A phenylalanine lies amid the leucines and valines of a largely hydrophobic site on this target, a heme NO-binding domain-containing protein from Alteromonadaceae. The binder is a 69-residue minibinder with three helices. All structures and binding outcomes here are computed, not measured.

Target sequence: MKGIIFQKLEMFVEQTWSEELWDELLLECNPKSGGAYTANALYDDNEFFQLVTSLCEKQGLEMVAAQRAFGQWLFAELLKMTPHDISGYTTTFSFLEAVENIVHVEVLKIHQDAVLPSFEFLEHSETHMKMVYRSPRQLCYFCEGLIEALAKHLNENISVRQIECEHEGHERCVLQLDRL

Starting binder: SKEEEFERLWKEFEEKAEKYMETGSEKDKKEALKAAYELVKFMDENFGNVSDEFVYNFLFAYMFYLVLQ

In silico complex, binder last:
């Protein structure tokens, strides 16, 4: 997991609760990084899960709710960084397809030896999308939070839910998106 | 080759976009958008004519992709 995600997690905790809470999470988890994250460096995914688990325990949150809230918060942060309204030329479905078909495919051509998250679109129409999110991080609820915030920003009423995989052996989530 | 130039432009875009995502500064924003514009302009045969709005959407899509890593 890239250090930028840990930096954003720190921001999320500090802005939503306090700097003191973030310091408590670090003290309890004692991560190998020491809580000093360089944006482009790679860190163990278990450090992230430990920090979020500690947050959940201290604040009385469910893991699902915490991941979705962070995903929604992070989407809002991404919007602050883009000065223009991105809604003019895309829908939730077309945006997710563009992320996979343009961004992820091009990253794989350049970074051929990298294991990268991917989307696979099993079914899609004007009203429904079934997609697979493949990631070593298994942050399915975080991905749901990001997509939910994207849909809301685009003024689309889309439900996002996880469907359990029928076949185990791959670190993946199956997401059902329905335009309501 | 076209492939080598594309790879160079993409790597420059990645570097500038990631730096902007870290710093949030106006300088880094301008550099990321410039790199995005040059990259998308190079890909013109795949996208047609490119608007400023498309360049912003492309940068946003990359940042969305990046947080899923």
């Amino acid at each position: 997991m890239k250090g930028i995600i840990f930096q954003k997690l720190e921001m999320f905790v500090e802005q939503t609760w306090s700097e003191e809470l973030w310091d408590e999470l670090l003290l309890e988890c004692n991560p190998k990084s020491g809580g000093a994250y360089t944006a482009n460096a790679l860190y163990d995914d278990n450090e992230f899960f430990q920090l979020v688990t500690s947050l959940c325990e201290k604040q009385g949150l469910e893991m699902v709710a915490a991941q979705r809230a962070f995903g929604q918060w992070l989407f809002a942060e991404l919007l602050k960084m883009t000065p223009h309204d991105i809604s003019g030329y895309t829908t939730t479905f077309s945006f997710l397809e563009a992320v996979e078909n343009i961004v992820h495919v091009e990253v794989l051509k350049i970074h051929q030896d990298a294991v990268l998250p991917s989307f696979e679109f099993l079914e899609h129409s004007e009203t429904h999308m079934k997609m697979v999110y493949r990631s070593p991080r298994q942050l399915c609820y975080f991905c749901e939070g990001l997509i939910e915030a994207l849909a809301k920003h685009l003024n689309e009423n889309i439900s996002v839910r996880q469907i359990e995989c029928e076949h185990e052996g791959h670190e993946r989530c199956v997401l059902q998106l329905d335009r309501l | 080759s076209k492939e080598e130039e594309f790879e160079r432009l993409w790597k420059e875009f990645e570097e500038k976009a990631e730096k902007y995502m870290e710093t949030g500064s106006e300088k880094d924003k301008k550099e990321a958008l410039k790199a995005a514009y040059e990259l998308v302009k190079f890909m013109d045969e795949n996208f047609g004519n490119v608007s400023d709005e498309f360049v912003y959407n492309f940068l946003f899509a990359y940042m969305f992709y990046l947080v899923l890593q």

That phenylalanine is target Phe95. Binder helix 3 lies against it and its neighbors, while helix 1 meets more polar surroundings. Each mutant alters the running best, initially the starting binder, and every substitution is in the binder.

## Mutant 1

Gln69Asp changes the last residue, which touches target Pro117 and makes a backbone hydrogen bond to Arg137. The mutant is predicted to be affinity-reducing. Aspartate keeps both contacts, so local chemistry offers little explanation, although helix 1 loses contact with target Ile110.

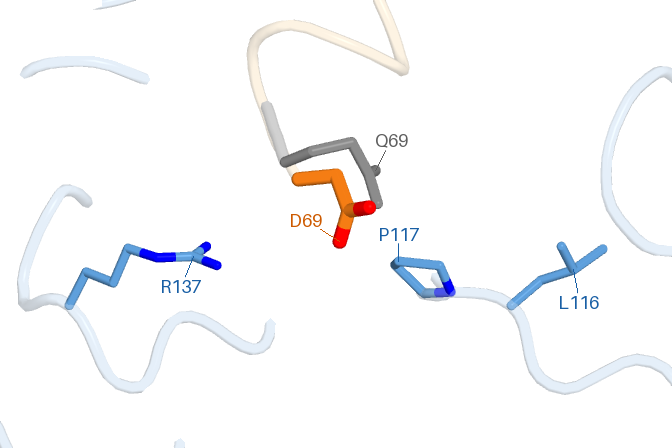
Gln69Asp near target Pro117 and Arg137, with the old side chain gray, the new one orange and target residues blue. Here and below, any dashes link polar atoms that lie close in one sampled model; the text follows the consensus of the predictions, so the two can differ.

## Mutant 2

In Glu22Asp + Tyr56Pro, the helix 1 glutamate hydrogen-bonds to target Gln7 and touches Ala39; the helix 3 tyrosine rests against target Pro83 and His84. Here predicted binding rises, and the pair enters the running best. Only the Ala39 contact survives, while binder Phe6 and Trp10 move onto target Val105. That repacking may help, but neither substitution can be credited separately.

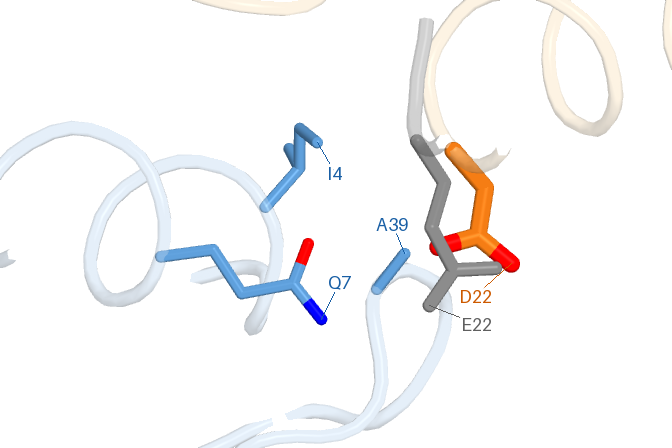
Glu22Asp beside target Ile4, Gln7 and Ala39.

## Mutant 3

Asn57Gln + Ala61Ser + Tyr62His alters helix 3. Asn57 touches target Ile86 and hydrogen-bonds to Thr90, Ala61 meets target Phe95, and Tyr62 meets Ile102. With these changes, the binder is expected to hold more loosely. The pose shifts, Gln57 lacks the hydrogen bond, and His62 only grazes target Val103. Polar Ser61 may also suit its hydrophobic neighbors poorly.

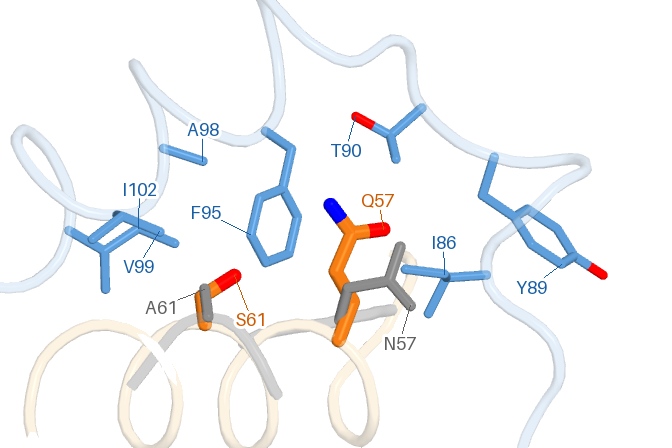
Asn57Gln and Ala61Ser near target Ile86, Thr90 and Phe95.

## Mutant 4

Glu53Asp + Phe64Met + Leu68Tyr spans helix 3. Glu53 has no stable partner, Phe64 nestles among target Phe75, Phe95, Leu96, Val99, Leu146 and Leu150, and Leu68 meets target Tyr133, Cys143 and Leu146. The prediction is strongly affinity-reducing. No reliable pose emerges; losing the ring at 64 or crowding position 68 could be responsible.

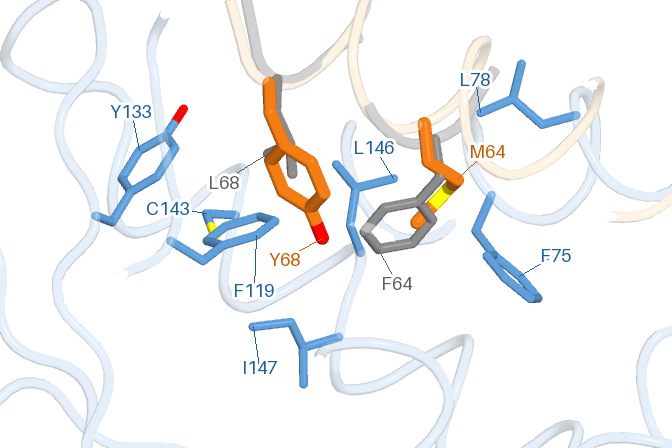
Leu68Tyr and Phe64Met among target Phe75, Tyr133 and Leu146.

## Mutant 5

Glu53Asp + Phe60Tyr + Val67Ile changes the free glutamate and two hydrophobic residues. Phe60 touches target Phe75, Leu78, Leu79, Thr82, Ile86 and Phe95; Val67 touches target Ile5, Leu74, Leu78 and Leu146. Here modelled binding falls sharply. Tyr60 loses Phe75 and both leucines, and Ile67 loses Leu78, suggesting little room for extra bulk.

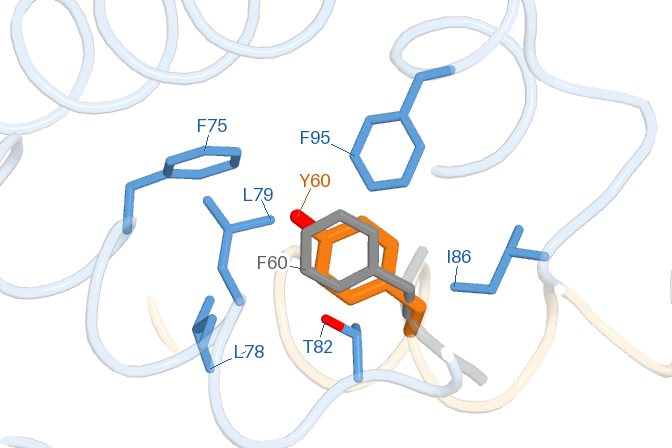
Phe60Tyr among target Phe75, Leu78, Leu79 and Phe95.

## Mutant 6

Lys29Leu + Phe64Tyr replaces a helix 2 lysine that brushes target Met81 and Pro83, and the ring between target Phe75 and Phe95. The binder is predicted to hold far more loosely. Its placement becomes uncertain. Burying a hydroxyl without a partner is costly, which makes Tyr64 the likelier cause.

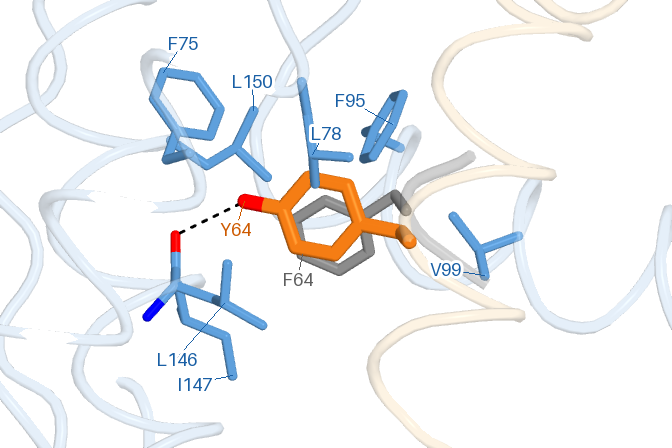
Phe64Tyr among target Phe75, Phe95 and Leu146.

## Mutant 7

Glu53Ala + Phe60Tyr + Phe64Trp changes the unpartnered glutamate and both rings that share target Phe75 and Phe95. The computed effect is affinity-reducing. Tyr60 loses Phe75, while Trp64 trades target Leu96 for Ile147. The pocket seems able to admit larger rings, at some cost in fit.

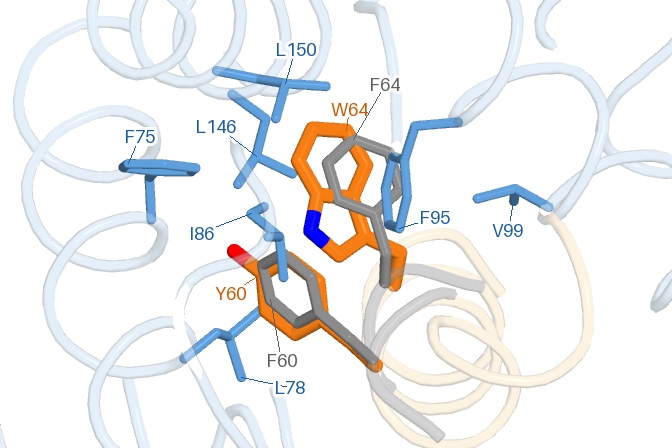
Phe64Trp and Phe60Tyr near target Phe75, Phe95 and Val99.

## Mutant 8

Glu53Tyr + Tyr65Leu again alters the free position 53, along with a helix 3 tyrosine lying against target Ile102, Val103 and Glu106. Here predicted binding stays about steady, and the running best stands. Tyr53 reaches target Ala98 and Leu65 gains Val99 and Phe119, but binder Trp10 and Gln69 lose hydrogen bonds. Gains and losses may cancel.

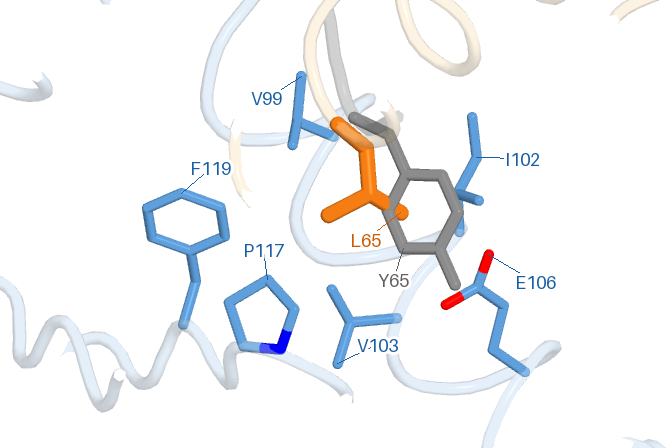
Tyr65Leu near target Val99, Ile102, Val103 and Phe119.

## Mutant 9

In Tyr20Phe + Phe60Ile + Tyr62Arg, Tyr20 of helix 1 hydrogen-bonds to the target Met81 backbone, Phe60 lies beside target Leu78 and Leu79, and Tyr62 meets Ile102. Much looser binding is expected. No dependable pose is found. The missing hydroxyl, a beta-branched residue within a helix, and charge near a hydrophobic surface are all plausible causes.

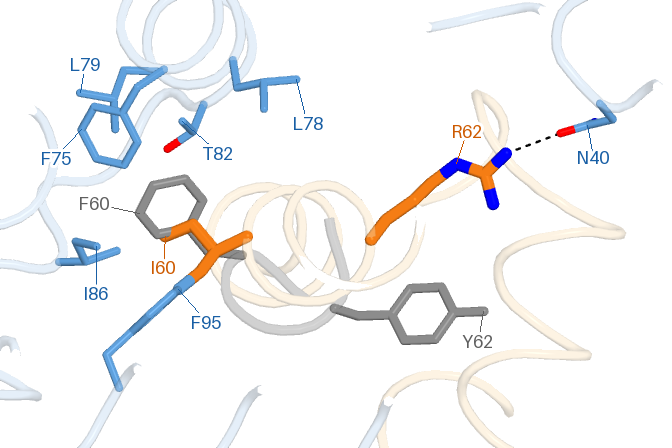
Phe60Ile and Tyr62Arg, with target Phe75, Leu78 and Phe95.

## Mutant 10

Asn57Lys replaces the residue that touches target Ile86 and hydrogen-bonds to Thr90. This mutant is predicted to be affinity-reducing. Lysine lies along target Thr90 and Phe95 without a hydrogen bond, so in this setting its charge may go uncompensated.

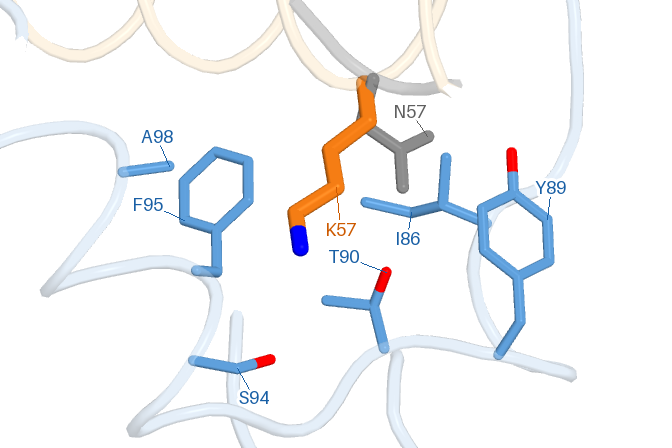
Asn57Lys near target Ile86, Thr90 and Phe95.

## Mutant 11

In Trp10Val + Met21Ile + Leu68Phe, Trp10 of helix 1 covers target Ile102, Val105 and Lys109 and hydrogen-bonds to Glu106. Met21 touches target Ile4 and Met81, and Leu68 makes a backbone hydrogen bond to target Tyr133. Here computed binding drops steeply. Val10 retains only Val105, Ile21 keeps its neighbors, and Phe68 gains Phe119 but loses the backbone bond. Both losses could contribute.

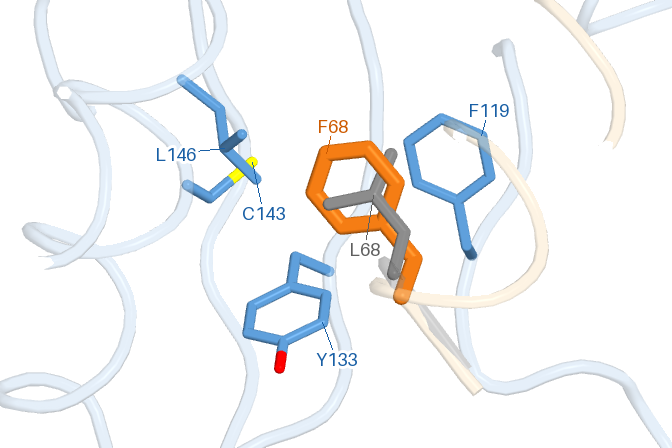
Leu68Phe among target Phe119, Tyr133, Cys143 and Leu146.

## Mutant 12

Glu18Asp + Ala61Pro + Phe64Leu changes helix 1's salt bridge to target Lys2 and two residues touching target Phe95. The binder is predicted to hold much less tightly. No trustworthy pose results. Proline may distort the middle of helix 3, and leucine may underfill the pocket at 64.

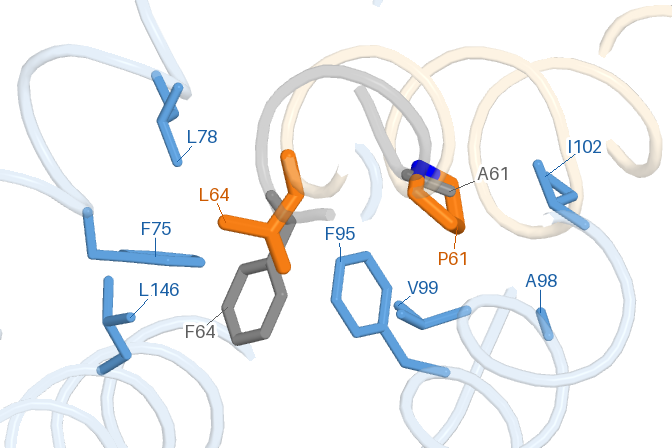
Phe64Leu and Ala61Pro near target Phe75, Phe95 and Val99.

## Mutant 13

Glu14Arg + Glu18Ala + Glu53Ile removes three glutamates. Glu14, in helix 1, pairs with target Lys109 but sits near Glu106; Glu18 pairs with target Lys2; Glu53 is free. The prediction is roughly affinity-neutral, leaving the running best unchanged. Arg14 pairs with Glu106 but sits near Lys109, apparently an even exchange. The Lys2 bridge disappears without evident net cost.

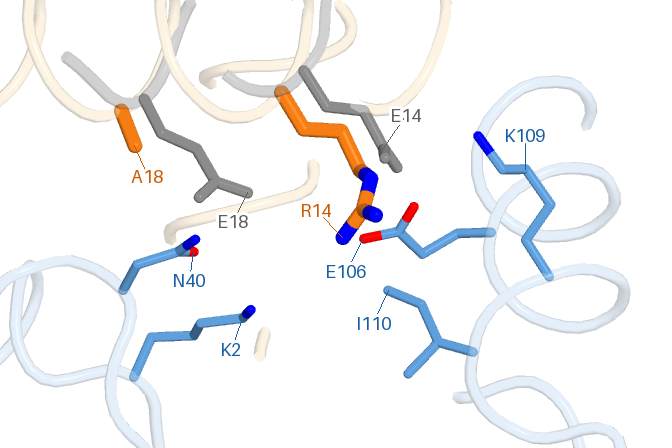
Glu14Arg and Glu18Ala near target Lys2, Glu106 and Lys109.

## Mutant 14

Phe60Leu replaces the ring surrounded by target Phe75, Leu78, Leu79, Thr82, Ile86 and Phe95. Here predicted binding rises, and Leu60 joins the running best. Leucine keeps all those neighbors. Perhaps it fits with less crowding than a ring while suiting the helix better than isoleucine.

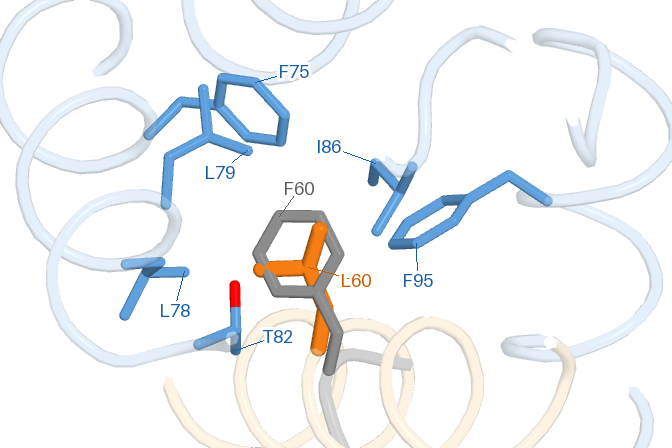
Phe60Leu among target Phe75, Leu78, Leu79 and Phe95.

## Mutant 15

Gly24Val + Asn57Lys changes a loop glycine with no lasting target contact and the asparagine beside target Ile86. Far looser binding is expected. Yet Val24 reaches target Met81, and Lys57 hydrogen-bonds to Thr90 and Ser94. These contacts do not explain the loss; valine may strain a turn that needs glycine.

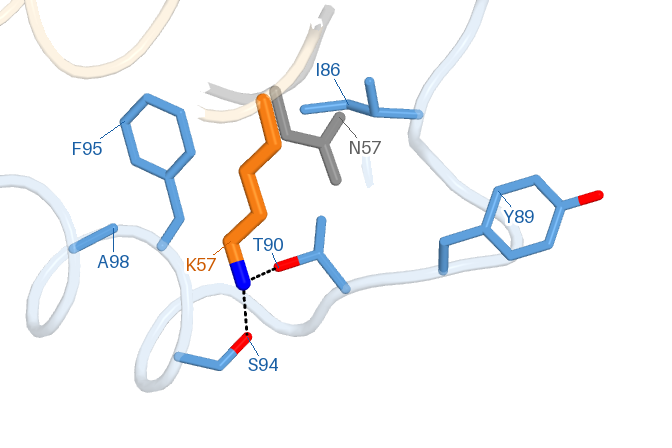
Asn57Lys near target Thr90, Ser94 and Phe95.

## Mutant 16

In Lys29Gln + Asn57Lys + Phe58Met, Lys29 grazes target Met81, Asn57 touches Ile86, and Phe58 of helix 3 meets target Ile102. The mutant is predicted to be affinity-enhancing and becomes the running best. Gln29 hydrogen-bonds to the Met81 backbone, Lys57 bonds to target Ser94 and lies along Tyr89, Thr90 and Phe95, and Met58 only skims Ile102. The new hydrogen bonds may help, though lysine's earlier results suggest its value depends on context.

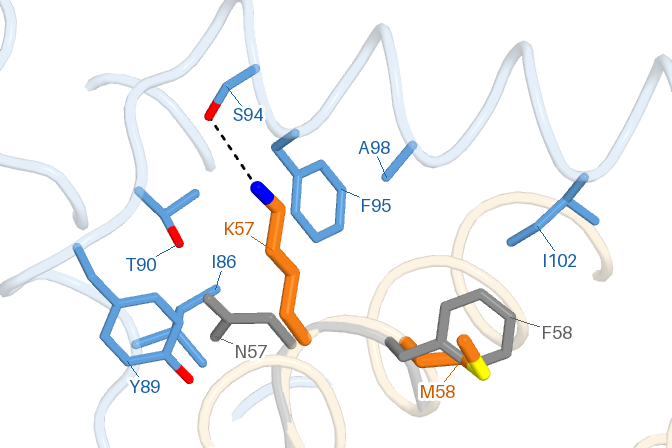
Asn57Lys and Phe58Met near target Tyr89, Ser94 and Ile102.

## Mutant 17

Pro56Tyr + Lys57Asn + Val67Ile restores two starting residues and enlarges another. Pro56 touches target His84, Lys57 bonds to Ser94, and Val67 sits among target Ile5, Leu74, Leu78 and Leu146. Here modelled binding falls sharply. Asn57 makes only faint contacts. Ile67 keeps its neighbors, but binder Leu60 loses target Phe75 and Leu68 loses its backbone bond, suggesting that helix 3 is nudged outward.

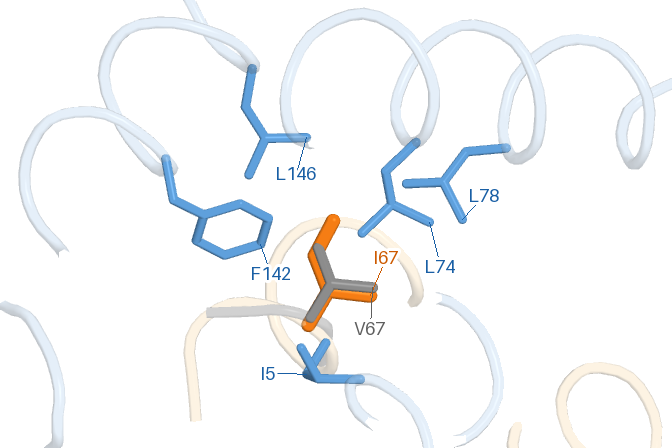
Val67Ile among target Ile5, Leu74, Leu78 and Leu146.

## What the target wants

The overall best is mutant 16, carrying Glu22Asp + Lys29Gln + Tyr56Pro + Asn57Lys + Phe58Met + Phe60Leu. It has a confidently modelled interface and is predicted to bind far better than the start.

Final binder: SKEEEFERLWKEFEEKAEKYMDTGSEKDQKEALKAAYELVKFMDENFGNVSDEFVPKMLLAYMFYLVLQ

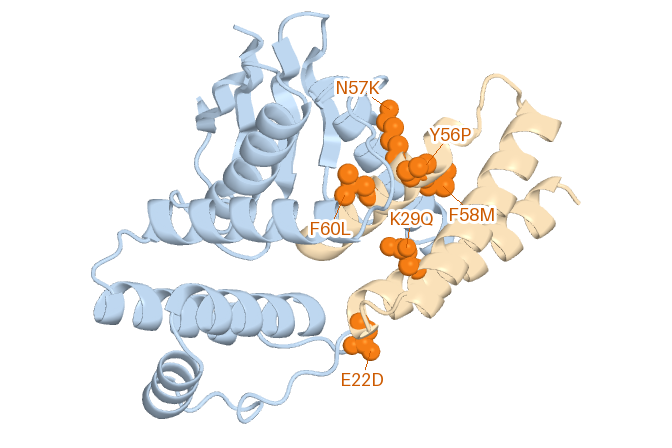
The final complex, target pale blue and binder pale orange, with side chains that differ from the start as orange spheres.

The predictions favor a closely fitted hydrophobic face on binder helix 3: leucine at 60, alanine at 61, phenylalanine at 64, valine at 67 and leucine at 68. These meet target Phe75, Leu78, Phe95, Tyr133 and Leu146. Among them, only Leu60 is tested alone.

Around that core, the favored design keeps binder Trp10 against target Ile102 and Val105, and uses Tyr20 and Gln29 to hydrogen-bond to the target Met81 backbone. Lys57 is favored only in the company of Gln29, Met58 and Leu60. Binder positions 14, 18, 53 and 65 appear more tolerant.

The predictions argue against hydroxyls or extra bulk in the core, any tested replacement of Phe64, proline at 61, valine at 24 and aspartate at 69. Most of these cautions come from combined substitutions, so individual blame remains an inference.